Changes to a minibinder against an unannotated freshwater metagenome protein

The starting design was a 70-residue minibinder that lay against its target mainly through its second helix. The target was an unannotated protein from a freshwater metagenome, possibly just one domain of it.

Target sequence: MDPVLTYSMPPSMTANTGIDALAQAIAGIIAKCSTPIGDAIGYEAVRIMTPSLVAAFKDGNNKAARAGMASGSMMAGLTMNISDCTAEHSLGQAIGGLKHVPHGLTIGLVLVETLTREARVVPEKMERVADAMGVPQDGTKDGSRCVNAVRKILAELQFPVLSSLGFVEGDIDELAEIALNDFFITQAPTPWSKQEVIDAFMSALKLESRVA

Starting binder sequence: SDEEREKIKQMGLKIIEDKSDEIEKYIVELEKAIEKGDKKAAKKVKYIISRLEIKKDSGYNFLYFAFVPQ

At one end of the interface, the binder's Y47, S50, R51 and I54 met the target around M80, D84, H89, F183 and F184. In the middle, binder D57 and N61 faced target D20. At the other end, binder F62, Y64 and F65 rested on target helices around T14, T17 and A70, with the first helix adding contacts through I8 and M11. All structures and binding effects described here were computed, and none was measured.

Mutant 1 was R51→Y + I54→K. Binder R51 had formed a salt bridge with target D84, hydrogen-bonded to the N81 backbone and packed on F184, while I54 had sat among target M80, C85, H89 and F184. The pair came out far behind the starting design in the prediction, with no reliable placement on the target. Losing a salt bridge and pushing a charge into a largely nonpolar pocket could each have been costly, but their effects could not be separated.

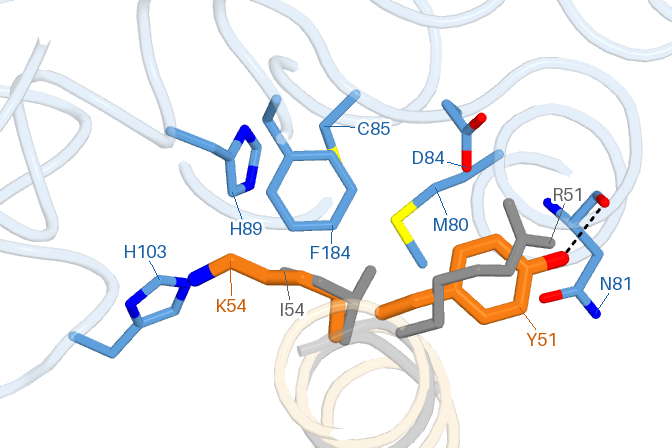
R51→Y + I54→K near target M80, D84, H89 and F184, with old side chains in gray, new ones in orange and target residues in blue. Only one of the repeated predictions is pictured each time, with dashes for its possible hydrogen bonds; the text follows the consensus of the predictions, so the two can differ.

Mutant 2 was R51→H alone, replacing the arginine that touched target N81, D84 and F184. Computed binding went down, and the starting design remained the running best. Histidine still lay against F184 and hydrogen-bonded to D84, but the salt bridge and the bond to N81 were gone. A shorter, mostly neutral side chain probably served this acidic spot less well.

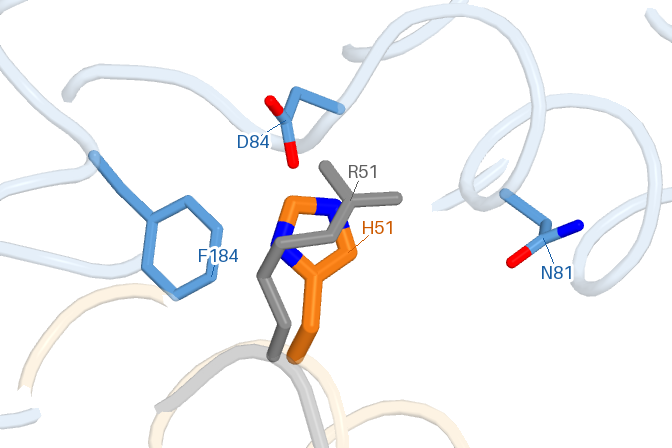
R51→H beside target N81, D84 and F184.

Mutant 3 was Y47→L + F65→A. Binder Y47 had rested on target F183, and F65 on T14, T17, G18, M69 and A70. This was a poorer predicted binder, and its position on the target was uncertain. Alanine would leave most of the phenylalanine's space empty, a plausible cause, although the leucine may also have contributed.

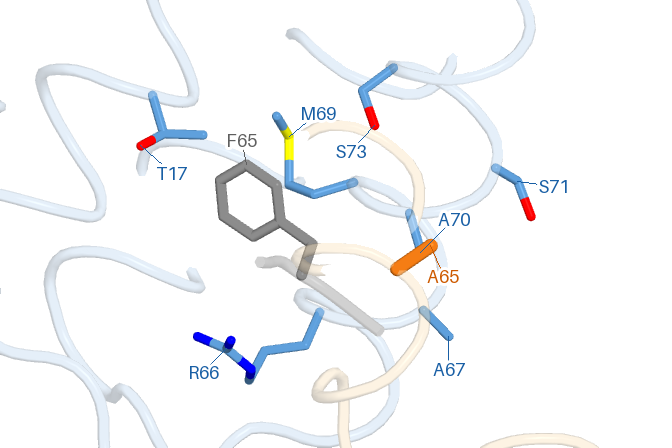
F65→A near target T17, M69 and A70, with the mutant laid onto the earlier design's pose.

Mutant 4 was S50→H, at a serine whose only partner had been target F184. The change was predicted to improve binding, and the mutant became the running best. H50 kept that contact, packed against target Q93 and hydrogen-bonded to both Q93 and D182. Elsewhere, binder Y47 now touched target D182, and binder Q70 touched target R66. The larger ring apparently reached polar partners that serine was too short to use.

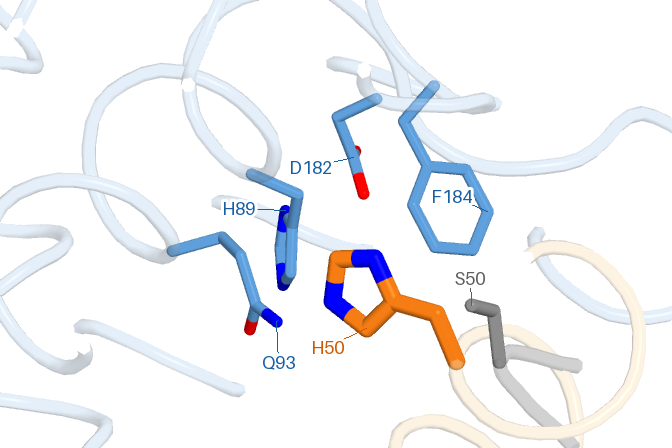
S50→H among target H89, Q93, D182 and F184.

Mutant 5 was Y47→H, where the tyrosine had been lying against target D182 and F183. It came out ahead in the prediction and was carried forward. Histidine preserved both contacts and added a hydrogen bond to the target's N181 backbone. A compact ring able both to pack and to hydrogen-bond seemed to suit this loop edge.

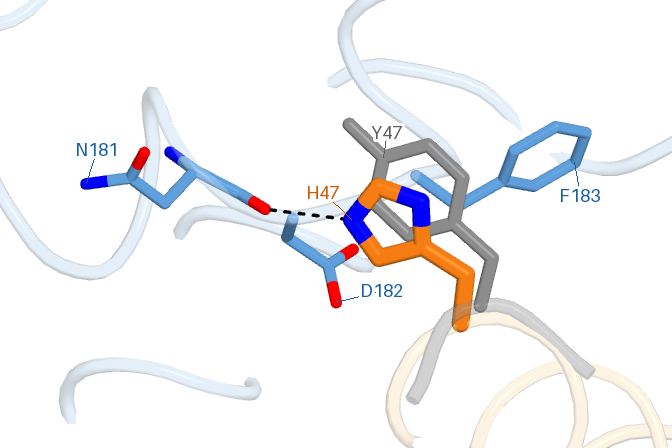
Y47→H next to target N181, D182 and F183.

Mutant 6 was F65→R + A66→K. Binder F65 had covered the target patch from T14 to A70 and made a backbone hydrogen bond to R66, whereas binder A66 had only grazed target A70. Computed binding fell steeply, and no dependable pose emerged. The pair brought positive charge to a largely nonpolar surface bordered by the target's own R66, so lost packing and repulsion were both possible causes.

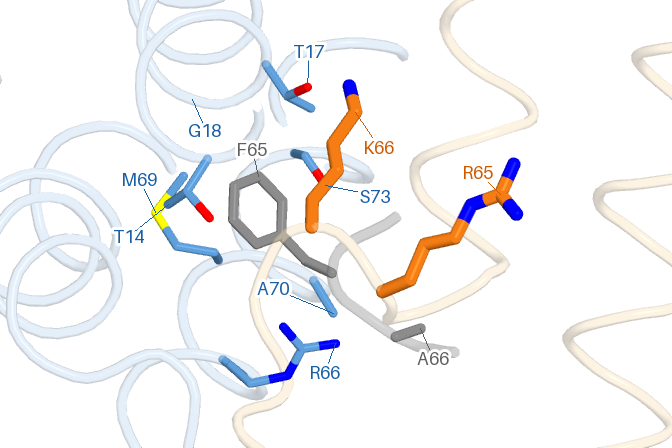
F65→R + A66→K near target T17, R66, M69 and A70, with the mutant laid onto the earlier design's pose.

Mutant 7 was H47→Q, replacing the ring that bonded to the target's N181 backbone and packed on D182 and F183. It was predicted to impair binding and was dropped. Glutamine retained the hydrogen bond and the F183 contact but no longer touched D182, which binder H50 now packed against. Binder D57 also lost its packing on target H103. The bond to N181 was evidently not enough to reproduce what histidine offered.

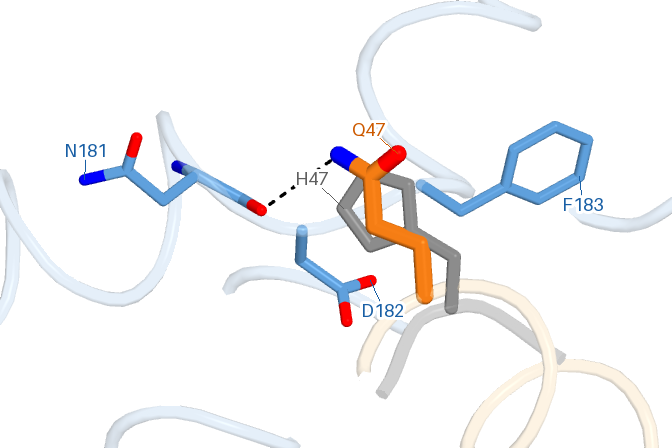
H47→Q beside target N181, D182 and F183.

Mutant 8 was I54→V + Y60→Q. In the running best, binder I54 touched target M80, H89 and F184, and Y60 had no consistent partner. The mutant was a better predicted binder, and both changes were kept. Valine touched the same residues as isoleucine, and Q60 likewise made no lasting contact. The contacts did not explain the gain, and neither change could be credited alone.

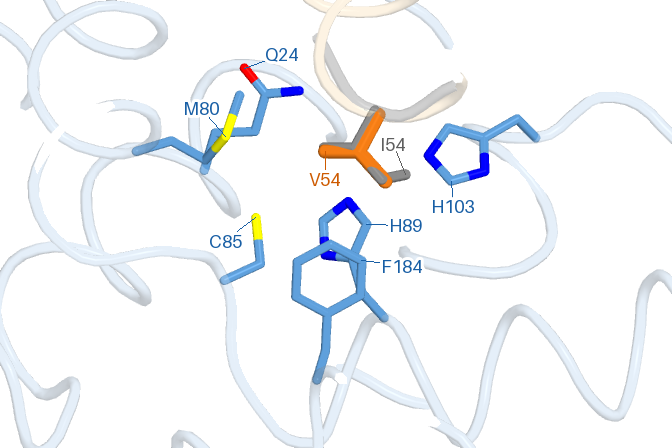
I54→V among target M80, H89 and F184.

Mutant 9 was H47→D, again at the histidine that met target N181, D182 and F183. Computed binding was about the same, so histidine stayed. Aspartate touched only F183, while binder K43 moved its hydrogen bond from the side chain of target N181 to its backbone. That shift may have compensated, but the contacts did not clearly show why aspartate was tolerated when glutamine was not.

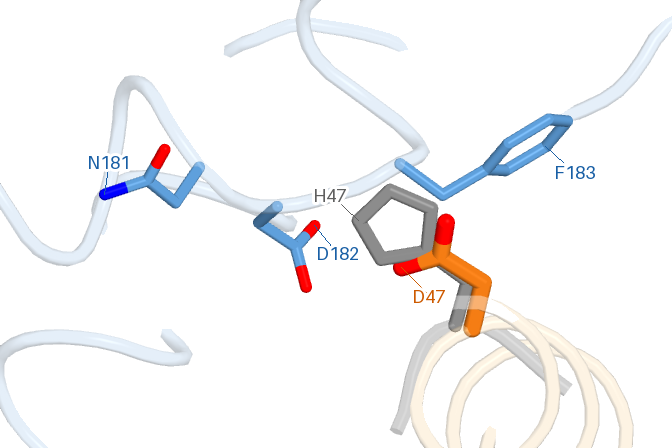
H47→D next to target N181, D182 and F183.

Mutant 10 was G12→T + D57→S. Binder G12 had no regular target contact. D57 packed against and hydrogen-bonded to target H103, but also sat close to the like charge of target D20. Together the changes were predicted to boost binding, and this became the running best. S57 gave up H103 and hydrogen-bonded to target D20 and Q24, while T12 stayed out of contact. Trading repulsion for hydrogen bonds was a likely reason, though threonine might also have helped by steadying the first helix.

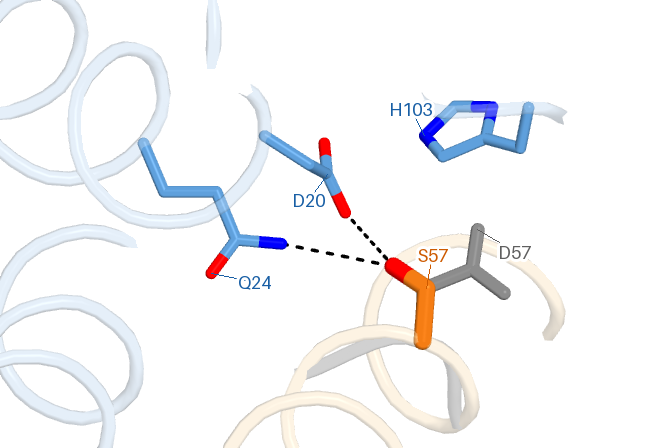
D57→S near target D20, Q24 and H103.

Mutant 11 was N61→D. The asparagine had packed on target T17 and D20 and hydrogen-bonded to D20. The prediction was essentially unchanged, and the change was not adopted. D61 kept the packing, but the hydrogen bond gave way to a close approach of like charges, and binder S57 lost its bond to target Q24. The contacts left this tolerance unexplained, and showed that an acid near D20 did not always carry a predicted cost.

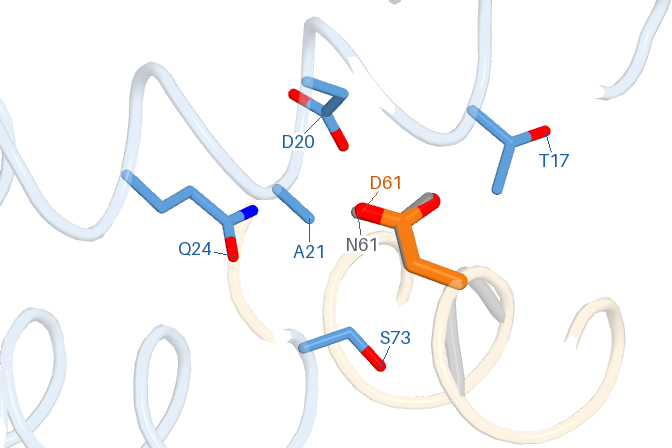
N61→D beside target T17, D20 and Q24.

Mutant 12 was V54→S + Q70→R. Binder V54 had packed on target M80, H89 and F184, and the terminal Q70 on target G60 and R66. This mutant came out behind the running best in the prediction. Serine no longer reached H89, R70 kept the glutamine's partners, and binder S57 lost its bond to target Q24. A small polar residue may have underfilled the pocket, although placing arginine beside target R66 could also have mattered.

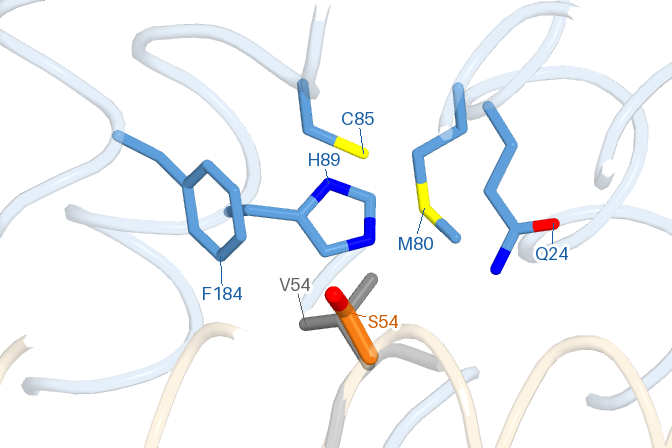
V54→S among target M80, H89 and F184.

Mutant 13 was E35→D + H47→D. Binder E35 had no persistent target contact, and H47 still engaged target N181, D182 and F183. Predicted binding held roughly level, and neither change was kept. D35 made no contact either. D47 lay near the like charge of target D182, but packed on F183 and hydrogen-bonded to its backbone. Binder K43 again switched to the N181 backbone, this time also losing its packing there. Gains and losses may have cancelled.

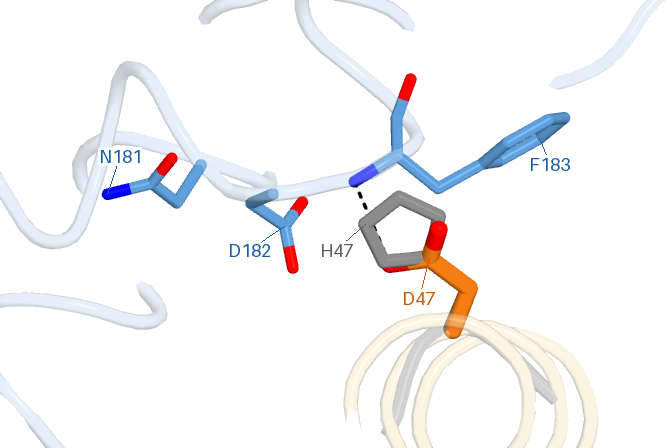
H47→D near target N181, D182 and F183.

Mutant 14 was F65→E, at the ring that spanned target T14, T17, G18, M69 and A70. The change was predicted to diminish binding. Glutamate formed a salt bridge with target R66 and still touched M69 and A70, but left T14, T17 and G18. Binder Y64 lost its backbone-mediated hydrogen bonds to target T14 and R66, and S57 lost its bond to Q24. The salt bridge apparently could not replace broad nonpolar packing, consistent with the earlier mutants that removed this ring.

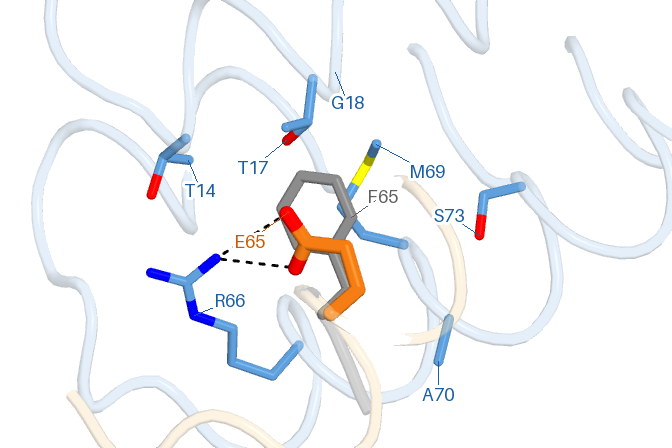
F65→E among target T14, T17, R66, M69 and A70.

Mutant 15 was K7→L + S58→G. Binder K7 had no stable target contact, and S58 only brushed target Q24, S73, G77 and M80. Computed binding scarcely moved, and the running best stood. L7 remained out of contact, and G58 lightly touched Q24, S73 and M80. Binder K55 gained packing on target N81, while binder N61 lost its packing on target D20. Neither changed position seemed to bear much of the interface.

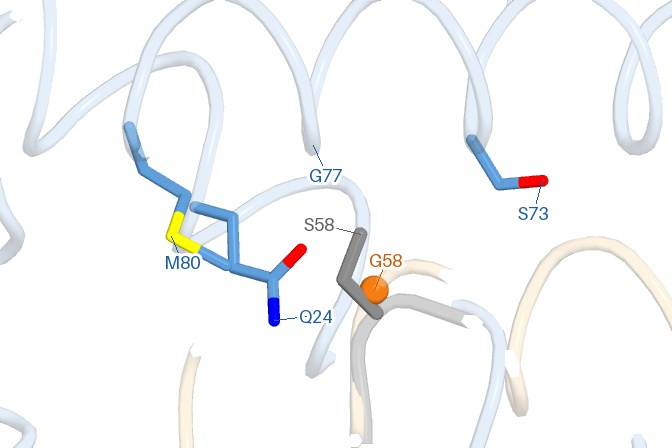
S58→G near target Q24, S73, G77 and M80.

The best design overall was mutant 10, which carried G12→T + Y47→H + S50→H + I54→V + D57→S + Y60→Q. It was a far better predicted binder than the starting design, and its interface was modelled with confidence.

Final binder sequence: SDEEREKIKQMTLKIIEDKSDEIEKYIVELEKAIEKGDKKAAKKVKHIIHRLEVKKSSGQNFLYFAFVPQ

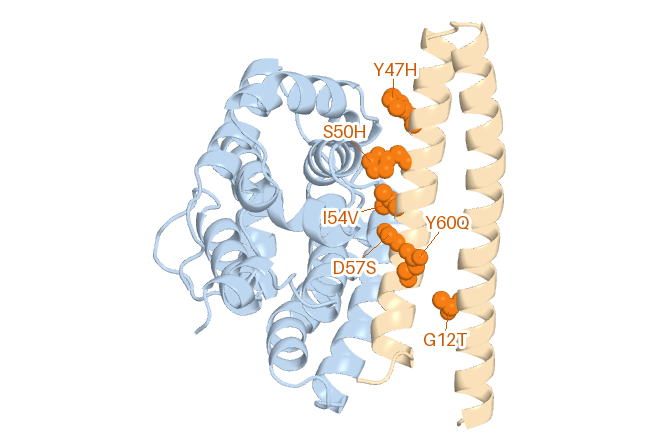
The whole final complex, with the target in pale blue, the binder in pale orange and side chains that differ from the start as orange spheres.

For this target, the predictions favored a helix with nonpolar anchors and well-placed polar partners. At one end, they favored histidine at binder position 50 to reach target Q93 and D182, arginine at 51 to pair with D84, and a branched nonpolar residue such as valine at 54 against M80, H89 and F184. Position 47, beside target N181 to F183, did better with histidine than with tyrosine or glutamine, though aspartate did about as well. In the middle, the best design offered serine at 57 to target D20 and Q24, while 61 accepted asparagine or aspartate. At the other end, the predictions favored phenylalanine at 65 on the target's T14, T17, G18, M69 and A70 patch, alongside binder F62 and Y64, which were never varied. They argued against replacing R51, against small or charged residues at 65 and, on the evidence of paired changes only, against polar or charged residues at 54.